# Editing a minibinder against phosphoglycolate phosphatase

The target, phosphoglycolate phosphatase from Bacteroidales: MNLKLIITDFDGTLVNTFEANYQAYAEAFTQCDRKLTRDSYRQCFGYRYDDFMRAVGVDDADVRQRIRKIKGEVYPSYFEYLQSNEPLINFIRAFHRGGGKTAIASTARRLNLVNTLRYLHLTELFDCILAGEDVTHGKPNPEIYLKVMERMEVSARQTLIFEDSEVGFEAAEASGVQCVKINQAFYGY

The starting binder, a 90-residue minibinder: MFDSGGARYRVRLEEDDKDFDVALYRRDGVIEADVRNSDGDDQRVLRVPSAPDDDDDDEDIIEVFVLAKDSDGDIWLLRLKVNLNDIPDR

A model of the two together, with the target as the first chain:
Amino acid sequence: MNLKLIITDFDGTLVNTFEANYQAYAEAFTQCDRKLTRDSYRQCFGYRYDDFMRAVGVDDADVRQRIRKIKGEVYPSYFEYLQSNEPLINFIRAFHRGGGKTAIASTARRLNLVNTLRYLHLTELFDCILAGEDVTHGKPNPEIYLKVMERMEVSARQTLIFEDSEVGFEAAEASGVQCVKINQAFYGY
Amino acid sequence: MFDSGGARYRVRLEEDDKDFDVALYRRDGVIEADVRNSDGDDQRVLRVPSAPDDDDDDEDIIEVFVLAKDSDGDIWLLRLKVNLNDIPDR
């Protein structure tokens, strides 16, 4: 296929953020007199924030807000746990150097996304970066992918999406774009 | 330079009238590709890891994605199903 745009998801696709996220949330929960186990977090990985909070029994809106705030504050302290998908990064870099357009479409909070990209020296690799605040509807809704294609002025038939999650696969299918599935075995999970 | 010692594949995109020669090899545990288009232009690209083919009982069959640039500067995605055991170390 004649390819003009690559869009990648971030968490679990371009970068394995599980451990960094878990450690940051575990600290945030502890500061709010609660406990988050690794197994509980694994079961909720990829949930929207309110679904995550409901699943782990945090119903108080003020506690949810504090956990989110603290997590954002401590998250950079755990960036040493980030694991980059170097083969995918090098593939995207080769495409970008060849004149292809590159984008991130992530449901993550913008601040967290920008900070991780800066830490990993990946910010300049991407022509377009959309975060959770850029959309009304999260995956599996295709909105975020449609917005990237609109901004980049590239059609679905010339676009490729990299994703690792079922909701991400559904969003890609609904957008009409071919999707490459990144499995967790790549990261050793 | 095209690595003739790699696992060799010819990829034809009939609808677009494009031909590519692909050589796959392993370096430091990563599958890499050398590509030559019909005009003899060489390009080196990297494989993206993907899940095994769901319809294949053999875990050694993998899907490899290769970026190939033609003489007009257009970039083409090539998709190959290959046996991992056929890909030599380099």

The site combines the target's N-terminus, a helix bearing Phe91 and Phe95, and strand residues Leu160 and Val180. The binder meets it mainly with its fifth, sixth and seventh strands. All structures and outcomes here are model predictions, and experiments could show otherwise. Each mutant is built on the best design so far, the incumbent, and compared with it.

## F65K and L77K

The first mutant carries F65K and L77K and is predicted to bind far more loosely than the incumbent. In the starting binder, Phe65 on strand 6 packs against target Phe91 and Val180. Leu77 on strand 7 lies against target Met1 and Leu160, with a backbone hydrogen bond to Met1. The mutant has no reliable pose, plausibly because these nonpolar surfaces cannot compensate for burying charge.

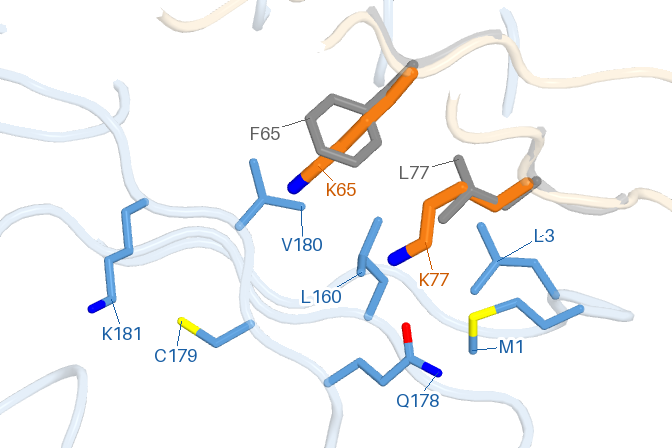
L77K and F65K overlaid on the earlier pose near target Met1, Leu160 and Val180, with old side chains gray, new ones orange and target residues blue. Each close-up shows one of several predicted models, with close polar atoms joined by dashes; the text follows the consensus of the predictions, so the two can differ.

## L46V, V48E and D74Y

With L46V, V48E and D74Y, the modelled association deteriorates. The binder's loop residue Leu46 rests on target Asn90, Val48 on strand 5 covers target Leu88 and Phe91, and Asp74 grazes target Asn2 and Lys4. No dependable pose emerges. A carboxylate facing hydrophobic residues is a likely cause, though the edits are not separated.

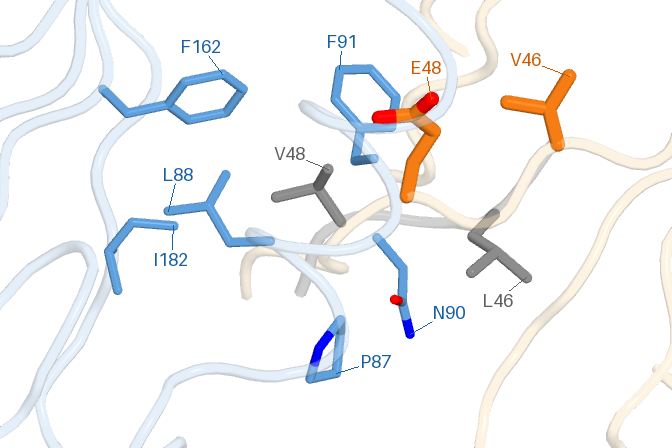
V48E and L46V overlaid on the earlier pose near target Leu88, Asn90 and Phe91.

## L67E

Introduced into the incumbent, L67E produces a large loss in predicted binding. Binder Leu67, on strand 6, packs against target Phe91 and Phe95. Glutamate alone leaves the pose uncertain, suggesting that these rings need a nonpolar partner.

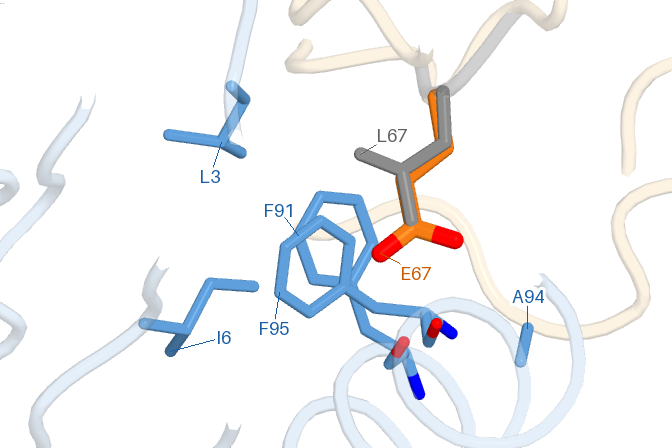
L67E overlaid on the earlier pose beside target Phe91 and Phe95.

## K69R, L77I and R79Y

Next come K69R, L77I and R79Y, and the mutant is expected to be a much looser binder. Binder Lys69 hydrogen-bonds to the backbone of target Gly98, and Arg79 to target Gln178. Both change along with Leu77, and with no trustworthy pose, the loss cannot be traced to one edit.

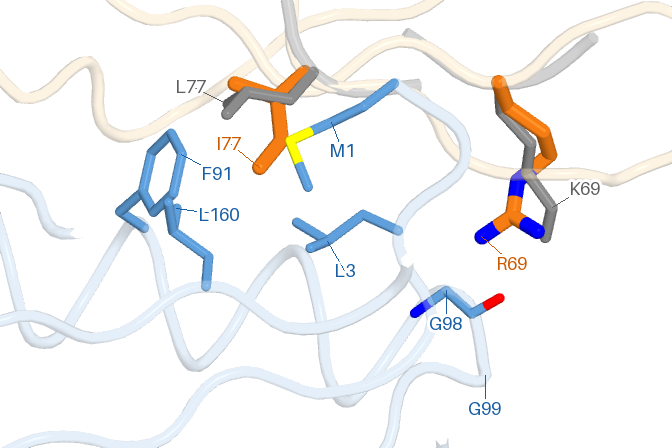
L77I and K69R overlaid on the earlier pose near target Met1, Gly98 and Leu160.

## R47V

With R47V, the computed association improves greatly, and this mutant becomes the incumbent. On binder strand 5, Arg47 only brushes target Pro87, and Val47 only brushes target Phe186, so direct contacts do not explain the gain.

Valine favors β-strands and may reseat this segment. Consistent with that, binder Leu46 now packs against target Pro87, Leu88, Phe91 and Phe162, while Val48 moves to the fringe.

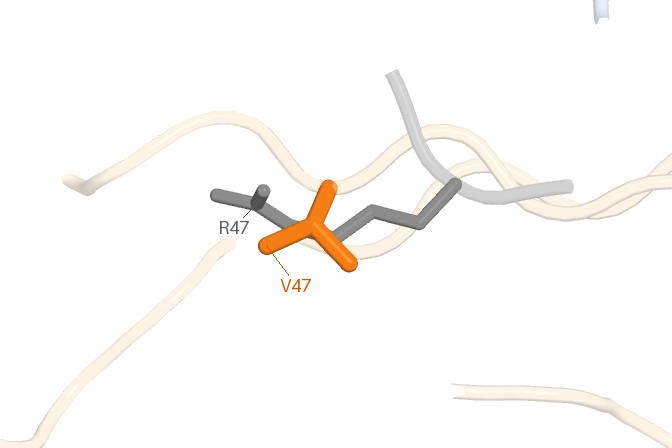
R47V, with no target residue close enough to be drawn.

## L77I

On its own, L77I produces a loss in predicted binding. Binder Ile77 keeps the backbone bond to target Met1 but trades packing on Met1 and Leu160 for target Leu3 and Phe91. Both side chains are hydrophobic, so shape probably matters: isoleucine branches closer to the backbone.

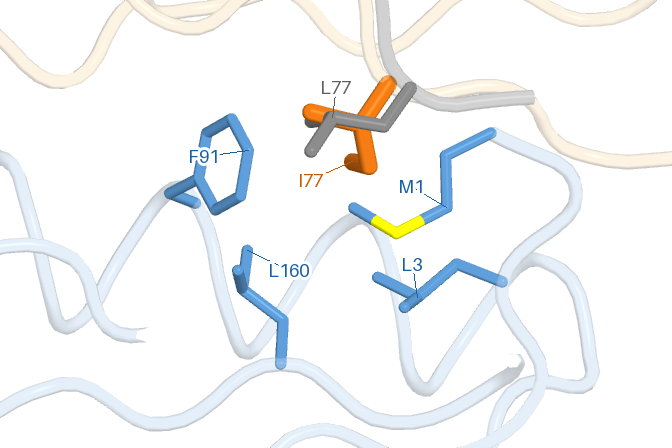
L77I among target Met1, Leu3, Phe91 and Leu160.

## L46G, F65W and L77I

This mutant combines L46G, F65W and L77I and is predicted to bind far more loosely. Binder Gly46 gives up nearly all of leucine's packing, and Trp65 leaves target Phe91 for Leu160 and Gln178, retaining Val180. Backbone bonds from binder Ile77 to target Met1 and binder Ile75 to target Asn2 disappear, suggesting that strand 7 is partly dislodged.

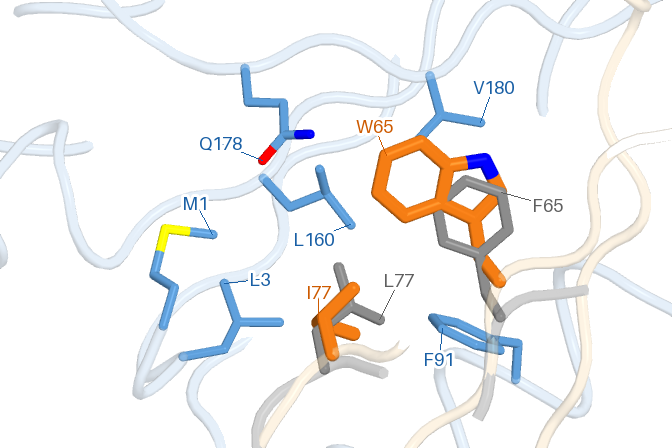
L77I and F65W near target Met1, Phe91, Leu160 and Val180.

## D42S and L46A

With D42S and L46A, the modelled association seems to hold, and the incumbent stays. On binder strand 4, Ser42 loses aspartate's contact with target Arg97. Ala46 keeps only target Phe91 from leucine's hydrophobic patch. Extensive as it looks, that packing appears dispensable here.

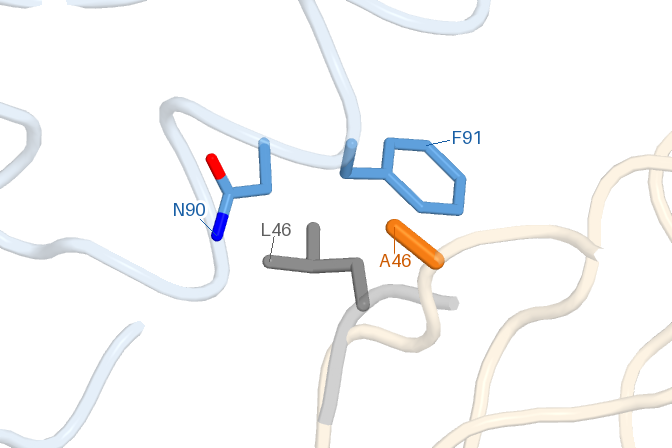
L46A near target Asn90 and Phe91, with the old binder overlaid on the new pose.

## L77Y

Placed in the incumbent, L77Y produces a large loss in expected binding. Binder Tyr77 still packs on target Met1 and Leu160, and adds Leu3 and a hydrogen bond to Gln178. However, the backbone bond to Met1 is gone. The ring may be too bulky to let the two backbones pair.

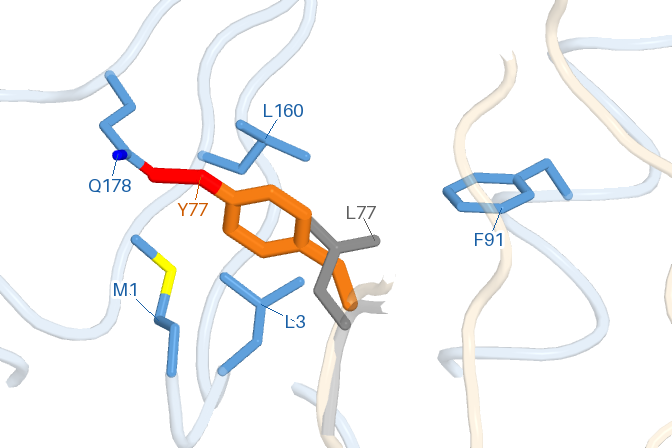
L77Y among target Met1, Leu3, Leu160 and Gln178.

## R44H, L46I and L77N

The edits here are R44H, L46I and L77N, giving a far looser binder in the prediction. Binder Arg44 lies on target Phe91 and Ala94, close to the like charge of target Arg97. Histidine could ease that repulsion, but the mutant finds no credible pose. Polar asparagine in Leu77's nonpolar niche is a reasonable suspect.

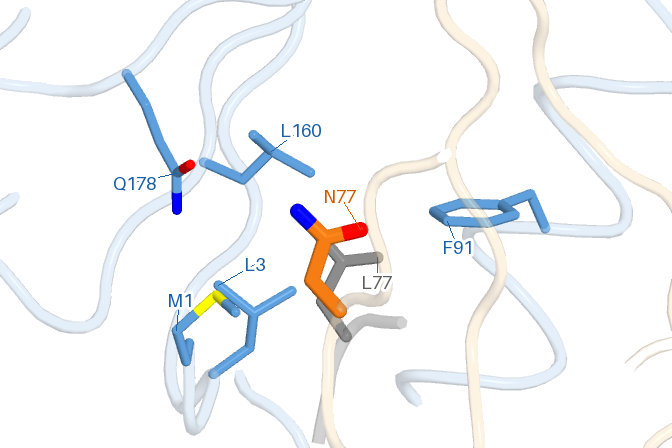
L77N near target Met1, Leu3 and Leu160.

## L46A, K69R and W76Y

With L46A, K69R and W76Y, the computed association is about unchanged, and the incumbent stays. Binder Ala46 leaves the hydrophobic patch for target Asn90. Arg69 keeps lysine's bond to target Gly98 and also packs there, while Tyr76, like tryptophan, covers target Met1 and Asn2. Both conservative swaps seem to preserve their roles.

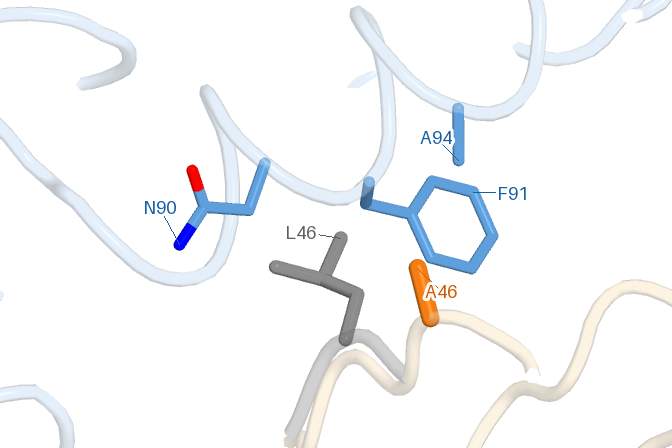
L46A near target Asn90, Phe91 and Ala94, with the old binder overlaid on the new pose.

## L13E and V47I

Together, L13E and V47I produce a loss in predicted binding. On binder strand 1, Glu13 turns a faint contact with target Met1 into a hydrogen bond to its backbone. Ile47 grazes target Phe91 instead of Phe186. These contacts offer no clear reason for the loss.

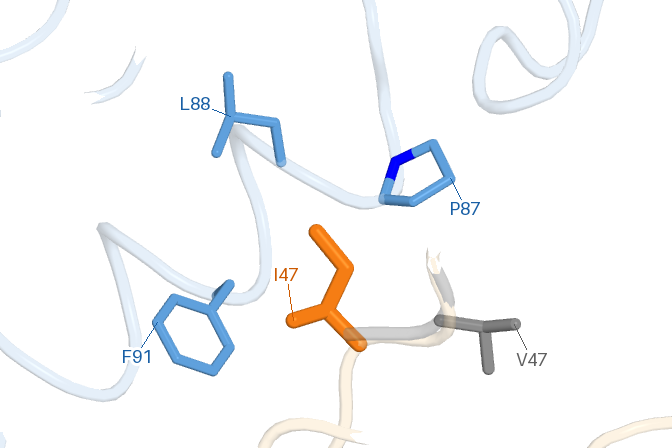
V47I near target Pro87, Leu88 and Phe91.

## V48L and E63R

The next mutant carries V48L and E63R and is predicted to bind more tightly, so it becomes the incumbent. Binder Val48 only skims target Val180, Lys181 and Phe186, whereas Leu48 packs into target Pro87, Leu88, Phe91, Phe162 and Tyr187, largely the patch Leu46 had held.

On strand 6, binder Glu63 has no lasting contact, and Arg63 just reaches target Val180 and Lys181. Binder Lys69 also gains packing on target Gly98. Leucine's longer nonpolar reach is the likelier contributor, but neither edit is tested alone.

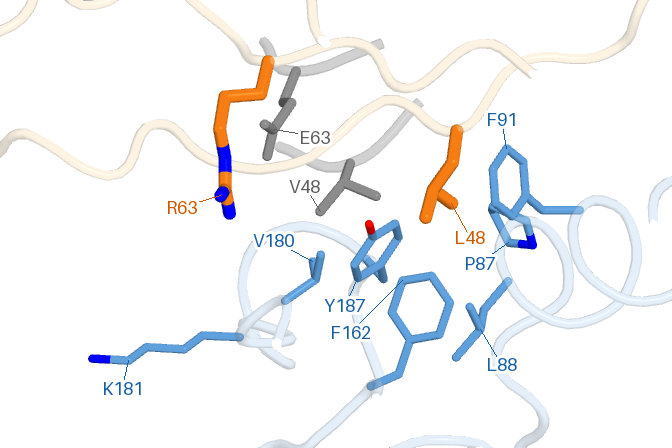
V48L and E63R near target Leu88, Phe91, Phe162, Val180 and Tyr187, with the old binder overlaid on the new pose.

## L48K, F65W and I75M

With L48K, F65W and I75M, the modelled association deteriorates sharply. Binder Met75 preserves isoleucine's backbone bonds to target Asn2 and Leu3 and its packing on Phe95 and Gly98. Trp65 adds target Phe162, but Lys48 withdraws from the hydrophobic patch, perhaps because of its charge. The pose shifts: binder Pro49 and Ala51 lose target Phe186, and Pro49 loses its backbone bond to target Tyr187.

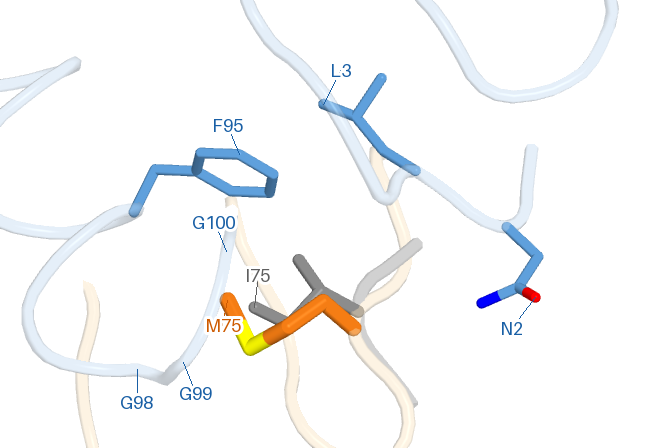
I75M beside target Asn2, Leu3, Phe95 and Gly98.

## S38D, L46G and W76F

Added to the incumbent, S38D, L46G and W76F produce a gain in predicted binding and are carried forward. Binder loop position 38 makes no stable contact before or after. Leu46 is by now marginal, so glycine sacrifices little, and Phe76 still covers target Met1 and Asn2.

Binder Asp74 gains a salt bridge to target Lys4, although Ile75 loses its bond to target Asn2 and Leu77 its packing on target Met1. The salt bridge may help, but no single edit can be credited.

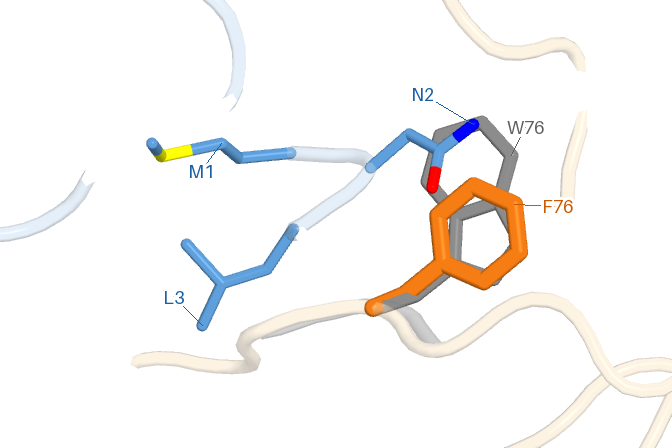
W76F beside target Met1, Asn2 and Leu3.

## S50F, L67V and R79I

This mutant has S50F, L67V and R79I and is expected to bind far more loosely. Binder Phe50 packs on target Val180, where serine made only glancing contacts nearby, and Phe65 adds target Phe162. But the shorter Val67 keeps target Phe91 while losing Ala94 and Phe95, and Ile79 cannot replace arginine's hydrogen bond to target Gln178. Binder Asp74 also loses its salt bridge, and Phe76 its packing on target Met1. The losses apparently outweigh the new contacts.

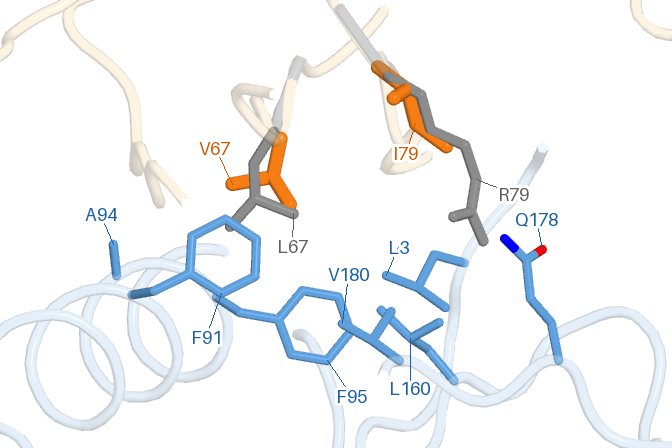
L67V and R79I near target Phe91, Ala94, Phe95 and Gln178.

## The final design

The best design carries S38D, L46G, R47V, V48L, E63R and W76F. It is predicted to bind far better than the start, with a confidently modelled interface.

Its sequence: MFDSGGARYRVRLEEDDKDFDVALYRRDGVIEADVRNDDGDDQRVGVLPSAPDDDDDDEDIIRVFVLAKDSDGDIFLLRLKVNLNDIPDR

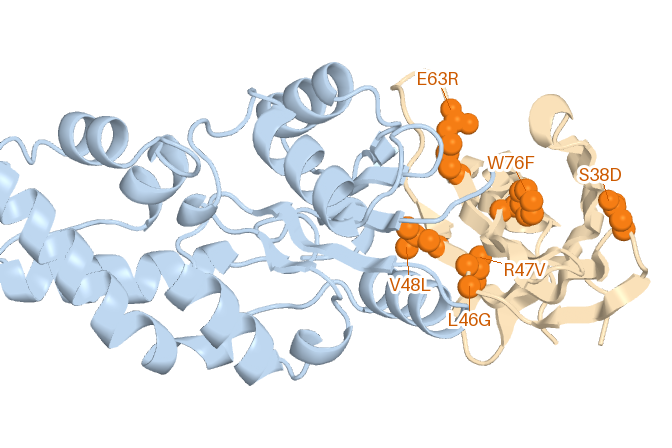
The final complex, with the target pale blue, the binder pale orange and side chains that differ from the start as orange spheres.

## What this target wants

The predictions favor a hydrophobic core around target Phe91: binder Leu48 in the patch from target Leu88 to Tyr187, Phe65 against target Val180, and Leu67 reaching target Phe95. Binder Pro49, Ala51 and Ile62 extend the interface over target Phe186. Valine is preferred to arginine at binder position 47, probably for an indirect reason, while position 46 can be small.

Along strand 7, the models favor backbone pairing of binder Ile75 and Leu77 with target Leu3 and Met1, with an aromatic residue at 76. Polar contacts line the rim: binder Lys69 to target Gly98, binder Asp74 to target Lys4, and binder Arg79 to target Gln178.

The predictions argue against charge at binder positions 48, 65, 67 and 77, and against tryptophan at 65, though among charged replacements and tryptophan only L67E is tested alone. Above all, they favor keeping leucine at 77, since every mutant that replaces it fares worse, even with isoleucine.